User: What is the target, and where does the antibody sit?

Reply: It is a bacterial PemK/MazF family toxin from a type II toxin-antitoxin system. The site consists mostly of loops, mixing charged and hydrophobic side chains.

User: Here is the target: MKRGEVRWHTFKPPDKQRPVVILTRDSVIDYMDRITIAPITTTIRDIPTEVYLTPAHGVPRVSVVSLDNITTIQKHLIGRLITVLPPEKIDEIENAICFALGIDR

And the starting Fv, with each chain numbered sequentially: VH: EVQLVQSGAEVKKPGASVKVSCKASGYDDDDNFIHWVRQAPGQGLEWIGGIWLDDGDTKYRQKFQGRVTMTADTSTSTVYMELSSLRSEDTAVYYCARRNPNIEDPSVALQMLVWGQGTLVTVSS VL: DVQVTQSPSSLSASVGDRVTITCRSSQSALNFRGFYSLSWYLHKPGKAPQLLIYEASNRFSGVPDRFSGSGSGTDFTLTISSLQPEDFATYYCMQRRGQLATFGQGTKVEIK

The predicted pose of the binder on its target:
């Protein structure tokens, strides 16, 4: 498991399974019981806290990573790998996180 | 083959309300945003507002705020647009529209590519 | 709210003419992703509106080369280089901010 991987996760019952992107940095993942993630959804609001993904990125349809919904989940509940996001998408996600949390540099 | 099918034409008196339905088919996901757009005779297209089918959240053009209500029934994949306190100026063809979920290019993903057939609403005294 | 104004409101032209339609917005069309959320639609009576141009200058799939879009900021242009019989229609620019859409008032292109 590494930062930038997209994996399946089932949110609390009776919620459906949806993809999540791993946000926790690689160097600490093996030591953590909980991992920070953002969900991927086809419910698109087109706002600065959303990062677009396409089938070229390994998702079945045009979707967004929702940085308004950053959360921490138990590592053992994180499912199988779907895809690995390219570095440019990780950069977009990092910018959207800063926007979502009001972090100005 | 994503399709939107609207309810039939309506004739109303000033001061009444009208409720137009729009049923989505040919798509098995409830992530739709359904736009409502009207065209009065001799006039251009006018965006009224829209609704997310999955949770019923809405956005309305300020001009229509307070007179328009949009609702969704996820069990039938149907949205409704209700316009109250009708005036003769509300005589128009009312369209629902949505994105095409089969488009893979994100630059066009939110474009109104699927339109209903239109519903004529006539407001006459 | 964003206001979008087209010019002209109507025009008469012959087949083969070059047609230019302008669109002006009260607010920049540049979105947070660095693209212009400005589109051009074609509308004929009895038919649904059809997308011609998206992101100010990109032709939608199947749109002939005679259609081109240009512009930036608040000022945009649709050009039809050689008008064809099927091009007599009403044309709309549309600016989107999130899911909020604003159409221009339309430009009716009529046969001379």
């Amino acid at each position: 498991m590494k930062r930038g991987e997209v994996r399946w996760h089932t949110f609390k019952p009776p919620d459906k399974q949806r993809p999540v992107v791993i946000l926790t940095r690689d160097s600490v993942i093996d030591y953590m019981d909980r991992i920070t993630i953002a969900p991927i959804t086809t419910t698109i609001r087109d706002i600065p806290t959303e990062v677009y993904l396409t089938p070229a990125h390994g998702v079945p349809r045009v979707s967004v990573v929702s940085l308004d919904n950053i959360t921490t989940i138990q590592k053992h509940l994180i499912g199988r790998l779907i895809t690995v996001l390219p570095p440019e998408k990780i950069d977009e996600i990092e910018n959207a996180i800063c926007f979502a949390l009001g972090i100005d540099r | 083959e994503v399709q939107l099918v609207q309810s039939g034409a309506e004739v109303k008196k000033p001061g009444a309300s009208v409720k137009v339905s729009c049923k989505a088919s040919g798509y098995d996901d409830d992530d739709n945003f359904i736009h409502w757009v009207r065209q009065a005779p001799g006039q251009g297209l006018e965006w009224i507002g829209g609704i997310w089918l999955d949770d019923g959240d809405t956005k309305y053009r300020q001009k229509f705020q307070g007179r328009v209500t949009m609702t969704a029934d996820t069990s039938t994949s149907t949205v409704y647009m209700e316009l109250s306190s009708l005036r003769s100026e509300d005589t128009a063809v009312y369209y629902c529209a949505r994105r095409n979920p089969n488009i893979e290019d994100p630059s066009v993903a939110l474009q109104m590519l699927v339109w209903g057939q239109g519903t004529l609403v006539t407001v006459s005294s | 709210d964003v206001q979008v104004t087209q010019s002209p409101s109507s025009l008469s032209a012959s087949v083969g003419d070059r047609v230019t339609i302008t669109c002006r917005s009260s607010q920049s069309a540049l979105n947070f992703r660095g693209f212009y959320s400005l589109s051009w639609y074609l509308h004929k009576p009895g038919k649904a509106p059809q997308l011609l141009i998206y992101e100010a200058s990109n032709r939608f799939s199947g749109v002939p080369d005679r259609f081109s879009g240009s512009g930036s900021g608040t000022d945009f242009t649709l050009t039809i280089s050689s008008l064809q019989p099927e091009d007599f229609a009403t044309y709309y620019c549309m600016q989107r901010r999130g899911q909020l859409a604003t159409f221009g008032q339309g430009t009716k292109v009529e046969i001379k």

Reply: All structures and effects here are computed by comparing predicted interfaces, not measured.

User: Weaker or stronger: the design with heavy-chain Asp29 to Phe and Asn102 to Tyr?

Reply: Stronger, by prediction, so it becomes the current lead. Asp29 only grazes target Thr42 and Arg61, while Phe29, Asn102 and Tyr102 make no lasting contact. The contacts leave the gain unexplained.

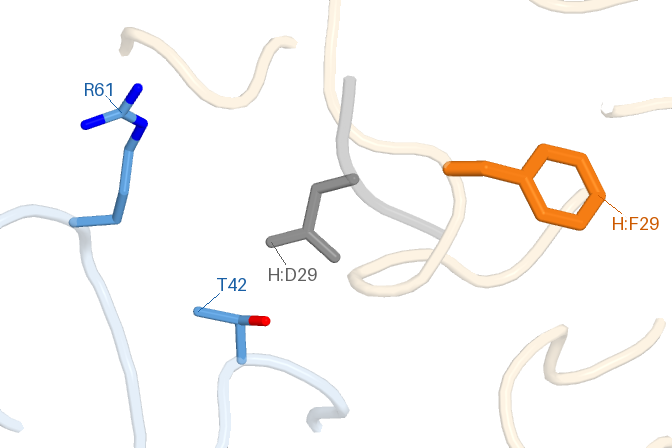
Heavy-chain Asp29 (gray) to Phe (orange), with target Thr42 and Arg61 (blue). These views use one predicted model apiece and draw its polar contacts as dashes; only those that persist from model to model count as bonds in the text.

User: Would heavy-chain Tyr27 to Leu, Trp52 to Ile and Glu104 to Asp be expected to raise or lower binding?

Reply: Neither, most likely, so the lead stays. Ile52 still rests against target Thr43 but lacks tryptophan's contact with Arg45 and hydrogen bond to the Ile44 backbone. Heavy-chain Asp54 also leaves Thr43, though light-chain Gln99 now meets Arg45, perhaps compensating. Asp104 still touches target Pro55, and position 27 stays clear.

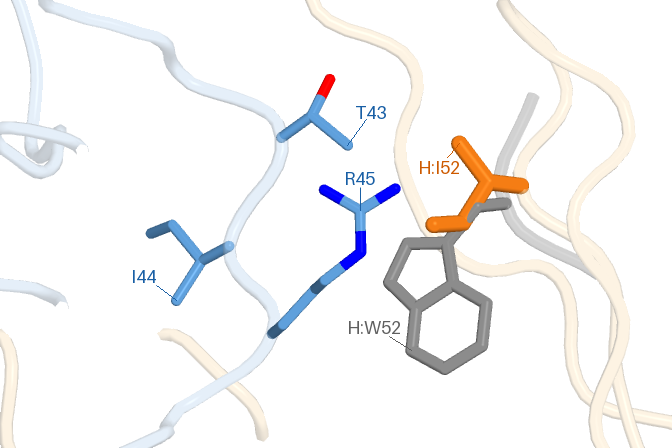
Heavy-chain Trp52 to Ile, with target Thr43, Ile44 and Arg45.

User: Does the design with heavy-chain Glu104 to Thr, plus light-chain Gln99 to Asn and Leu100 to Val, hold on more tightly?

Reply: Seemingly not; its predicted grip is similar, and the lead stands. Thr104 keeps the contact with target Pro55, suggesting that charge is unnecessary there. The shorter Asn99 loses a hydrogen bond to the target's Ile44 backbone, as does heavy-chain Trp52, at no evident cost. Position 100 remains uninvolved.

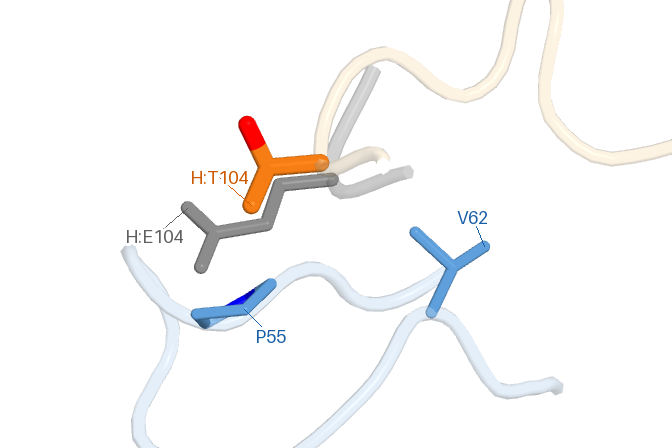
Heavy-chain Glu104 to Thr, with target Pro55 and Val62.

User: Tell me whether heavy-chain Asp57 to Glu and Ile103 to Val leave binding better or worse.

Reply: Worse, as modelled. Despite keeping the charge, Glu57 loses aspartate's salt bridge to target Arg45, and nearby hydrogen bonds to the target backbone rearrange. Position 103 skims target Val62 either way. The lost bridge may be responsible, but neither replacement is tested alone.

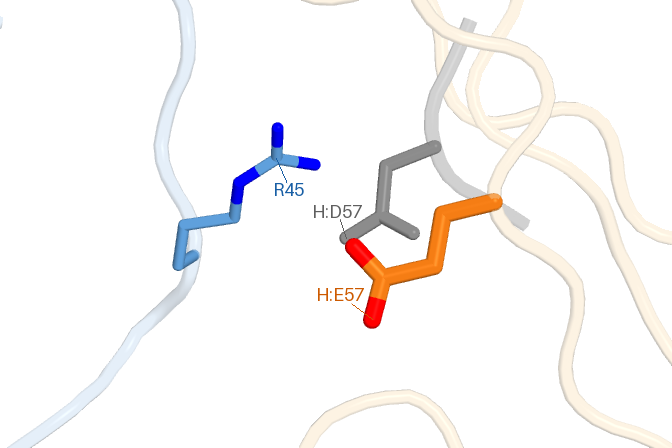
Heavy-chain Asp57 to Glu, with target Arg45.

User: Assess whether heavy-chain Asp55 to Glu and Leu110 to Val, with light-chain Arg96 to Tyr, damage binding.

Reply: They do; predicted binding suffers. Glu55 keeps the salt bridge to target Arg45, but neutral Tyr96 cannot replace arginine's bridge to target Asp46. The smaller Val110 also falls short of target Ile44. Either loss could matter.

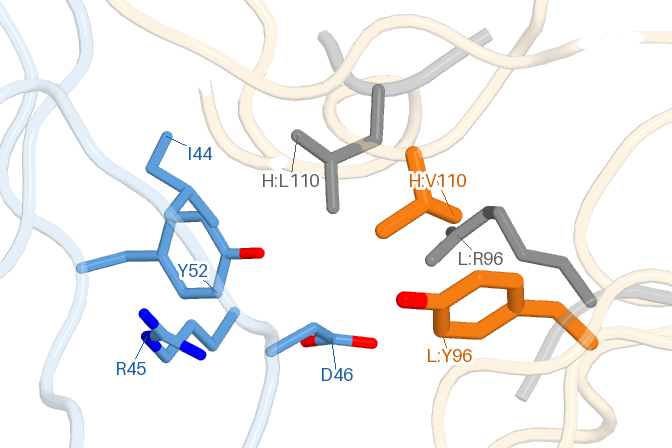
Heavy-chain Leu110 to Val and light-chain Arg96 to Tyr, with target Ile44, Arg45 and Asp46.

User: Is heavy-chain Asp54 to Ser with Ile103 to Tyr a downgrade?

Reply: Yes, a predicted downgrade. Ser54 keeps the hydrogen bond to target Thr43 but loses the packing, and Tyr103, like isoleucine, only brushes target Val62. Light-chain Gln99 loses its bond to target Ile44, yet new contacts form elsewhere, so the cause is unclear.

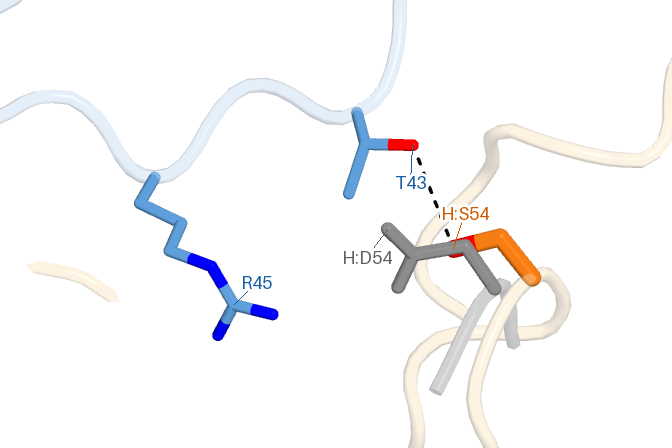
Heavy-chain Asp54 to Ser, with target Thr43 and Arg45.

User: Weaker or stronger: heavy-chain Asp31 to Glu with light-chain Arg33 to Trp?

Reply: Far weaker, by prediction. Arg33 pairs with target Asp46 and lies against Tyr52. Tryptophan instead covers target Asp46, Ile47 and Pro48, and light-chain Phe32 loses the first two. Glu31 gains a hydrogen bond to target Thr42 and a salt bridge to Arg61, apparently too little to compensate.

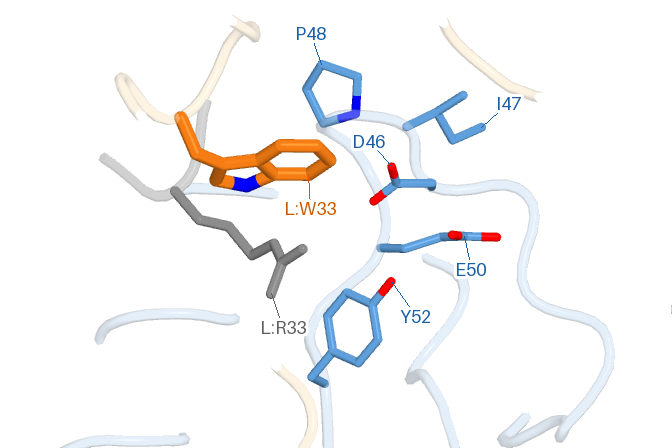
Light-chain Arg33 to Trp, with target Asp46, Ile47, Pro48 and Tyr52.

User: Would heavy-chain Ile34 to Ala and Gln111 to Asp, with light-chain Tyr36 to Asp, raise or lower binding?

Reply: They are expected to raise it, and this becomes the current lead. None of these positions steadily touches the target before or after, so the effect looks indirect. Heavy-chain Asp54 trades packing on target Thr43 for salt bridges to Lys16 and Arg18. Heavy-chain Arg99 gains a hydrogen bond to the target backbone at Val62, while heavy-chain Trp52 loses its own at Ile44.

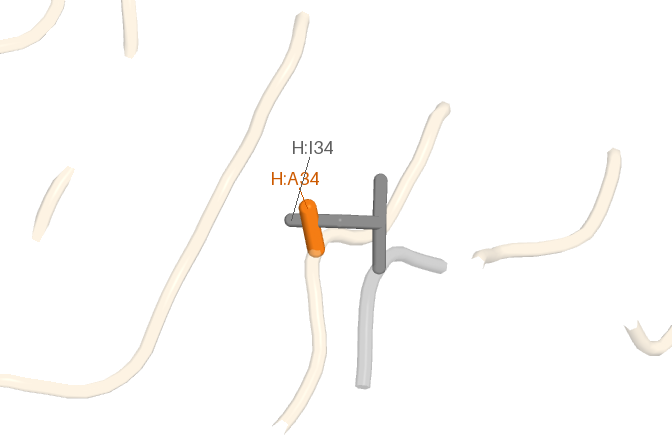
Heavy-chain Ile34 to Ala, with no target residue close enough to draw.

User: Does heavy-chain Pro101 to Val, with light-chain Phe32 to Met, Arg33 to Ala and Gly98 to Asp, give a tighter hold?

Reply: Seemingly not; the predicted grip loosens greatly. The antibody cannot be placed reliably, so new contacts are unknown. In the lead, Phe32 covers target Asp46 through Pro48 and Arg33 pairs with Asp46, making them likelier causes than the peripheral Pro101 and Gly98.

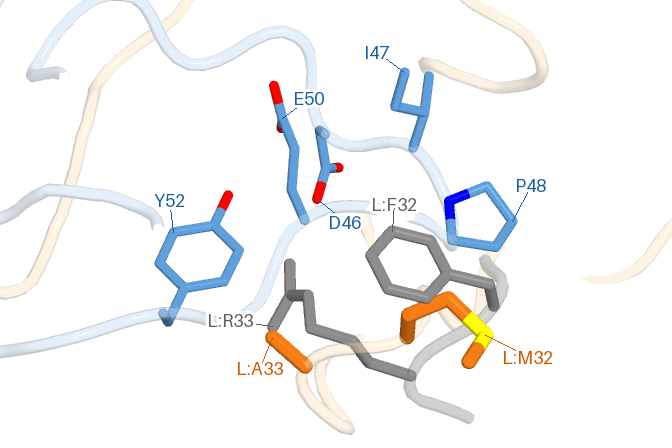
Light-chain Phe32 to Met and Arg33 to Ala, with target Asp46, Ile47, Pro48 and Tyr52.

User: Is binding better or worse with heavy-chain Asp54 to Gln and Arg99 to Tyr, plus light-chain Arg33 to Glu?

Reply: Far worse in the prediction, with no trustworthy arrangement. Gln54 lacks the charge that pairs with target Lys16 and Arg18, the arginine bonding to target Val62 is gone, and Glu33 could repel target Asp46.

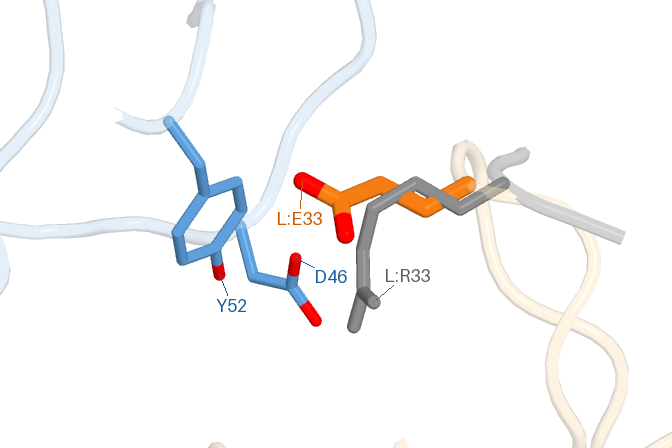
Light-chain Arg33 to Glu, laid onto the earlier design's pose, with target Asp46 and Tyr52.

User: Assess whether heavy-chain Arg99 to Tyr and light-chain Arg96 to Val damage binding.

Reply: They do; computed binding suffers badly, and the placement is uncertain. These arginines supply a hydrogen bond to the target's Val62 backbone and a salt bridge to its Asp46, respectively. Their contributions cannot be separated here.

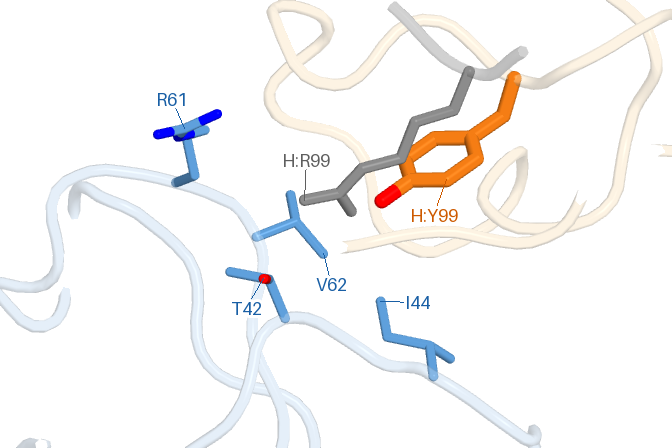
Heavy-chain Arg99 to Tyr, with target Thr42, Ile44, Arg61 and Val62.

User: Should heavy-chain Asn32 to Tyr, Trp52 to Tyr, Tyr102 to Phe and Leu110 to Arg count as a downgrade?

Reply: Yes, a large predicted one, without a dependable complex. In the lead, Asn32 bonds to the target's Thr42 backbone, Tyr102 bonds to its Arg61, and Trp52 and Leu110 press against its Ile44. Extra bulk at 32, a missing hydroxyl at 102, a smaller ring at 52 or charge at 110 could each hurt.

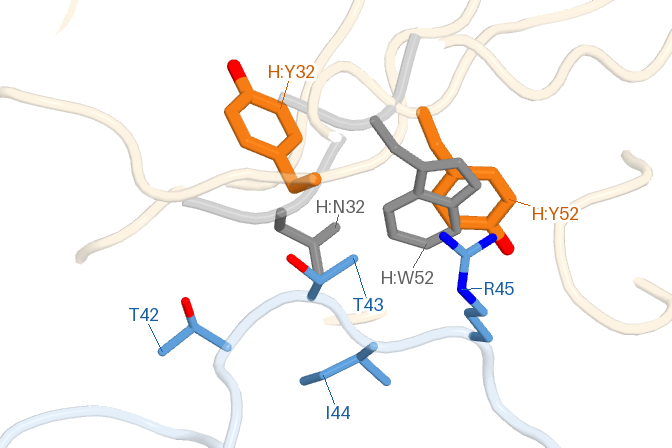
Heavy-chain Trp52 to Tyr and Asn32 to Tyr, with target Thr42 through Arg45.

User: Weaker or stronger: heavy-chain Asp30 to Tyr with light-chain Phe32 to His?

Reply: Weaker, as modelled. Tyr30 gives up a salt bridge to target Lys16. His32 retains the contacts with target Asp46 through Pro48, though its more polar ring may suit that partly hydrophobic patch less well.

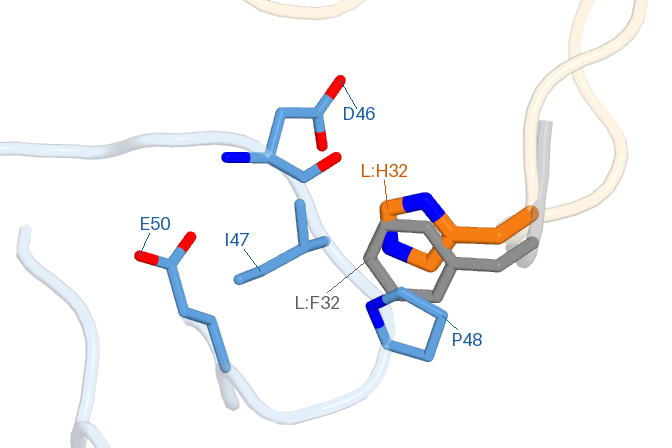
Light-chain Phe32 to His, with target Asp46, Ile47 and Pro48.

User: Would heavy-chain Trp52 to Phe, Asp57 to Glu and Glu104 to Thr, with light-chain Gln99 to Asn, raise or lower binding?

Reply: Raise it, the predictions suggest, making this the current lead. Glu57 forms a salt bridge to target Arg45 and Asn99 bonds to the target's Ile44 backbone, where their predecessors hardly touch. Phe52 keeps target Thr43 and Arg45 but releases Ile44, and Thr104 still meets target Pro55. Glu57 and Asn99 miss these bonds in earlier designs, so their surroundings seem to matter.

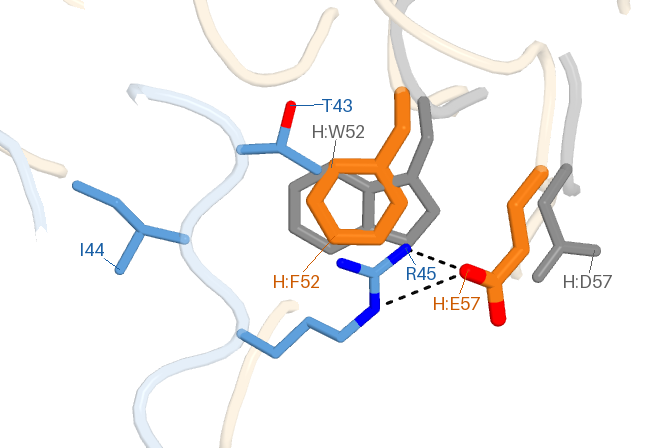
Heavy-chain Trp52 to Phe and Asp57 to Glu, with target Thr43, Ile44 and Arg45.

User: Do heavy-chain Asp54 to Ser and Pro101 to Asp, with light-chain Gly98 to Trp and Asn99 to Phe, tighten the hold?

Reply: Seemingly not; the modelled grip loosens sharply. Ser54 loses the salt bridge to target Arg18, and Phe99 the hydrogen bond to target Ile44. Heavy-chain Asn32 also releases target Thr42. These losses plausibly outweigh Trp98's new contact with target Ile47, while position 101 remains marginal.

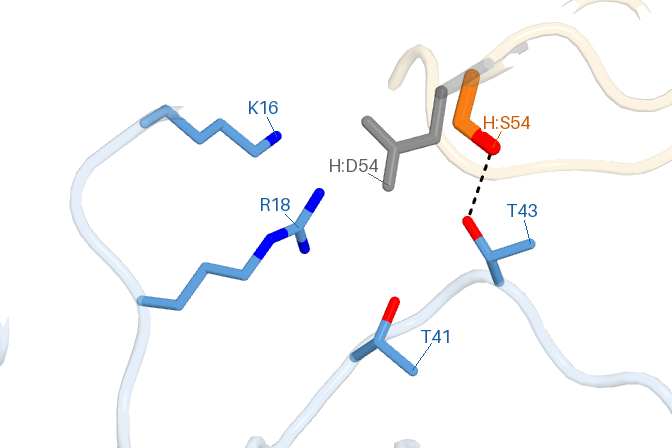
Heavy-chain Asp54 to Ser, with target Lys16, Arg18 and Thr43.

User: Tell me whether heavy-chain Asn32 to Asp and Ala34 to Val, with light-chain Asn99 to Gln, leave binding better or worse.

Reply: Worse, by prediction. Gln99 preserves the bond to target Ile44, and position 34 stays out of contact. Asp32 loses the bond to the target's Thr42 backbone, perhaps because its side chain cannot donate a hydrogen. Heavy-chain Phe52 also leaves target Thr43, and heavy-chain Asp54 switches from target Arg18 to Arg45.

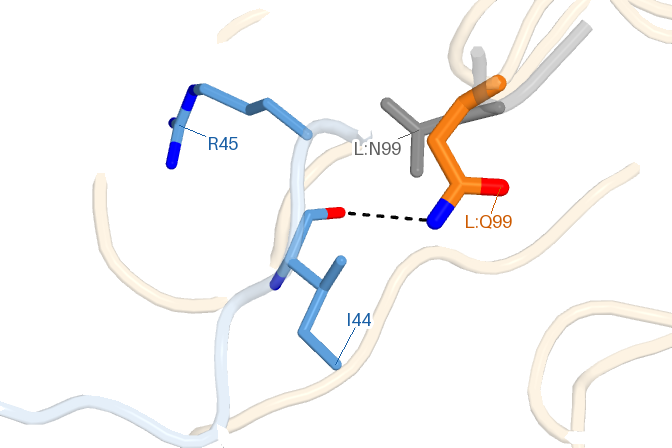
Light-chain Asn99 to Gln, with target Ile44 and Arg45.

User: Which design comes out best?

Reply: The one carrying heavy-chain Phe29, Ala34, Phe52, Glu57, Tyr102, Thr104 and Asp111, with light-chain Asp36 and Asn99. It is predicted to bind far better than the start.

Its sequence is: VH: EVQLVQSGAEVKKPGASVKVSCKASGYDFDDNFAHWVRQAPGQGLEWIGGIFLDDGETKYRQKFQGRVTMTADTSTSTVYMELSSLRSEDTAVYYCARRNPYITDPSVALDMLVWGQGTLVTVSS VL: DVQVTQSPSSLSASVGDRVTITCRSSQSALNFRGFDSLSWYLHKPGKAPQLLIYEASNRFSGVPDRFSGSGSGTDFTLTISSLQPEDFATYYCMQRRGNLATFGQGTKVEIK

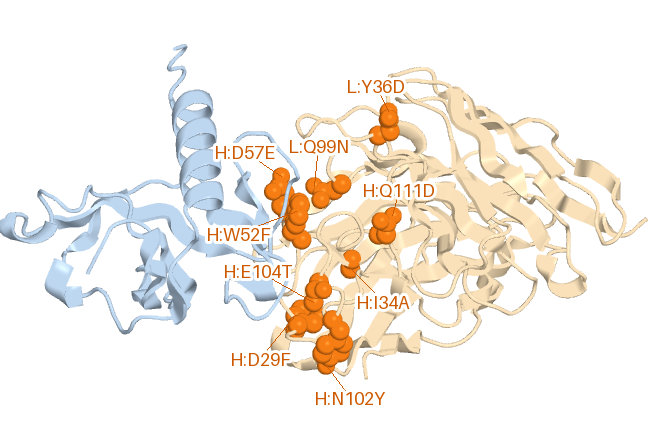
The final complex, with the target pale blue, the binder pale orange and the changed side chains as orange spheres.

User: What does this target want from a binder?

Reply: The predictions favor matched charges. Heavy-chain acids at 28 and 31 face target Arg61, those at 30 and 54 face Lys16 and Arg18, and those at 55 and 57 face Arg45. Light-chain Arg33 and Arg96 pair with target Asp46, and every design replacing either fares worse, though always alongside other replacements.

They also favor hydrophobic cover: light-chain Phe32 on target Ile47 and Pro48, and heavy-chain Phe52, Pro106, Ala109 and Leu110 on target Thr43, Tyr52, Val62 and Ile44, respectively. Hydrogen-bond donors at heavy-chain 32 and 99 and light-chain 99 engage the target backbone, while heavy-chain 104 appears tolerant. The predictions argue against removing the charge pairs or donors, and against shrinking or charging heavy-chain Leu110.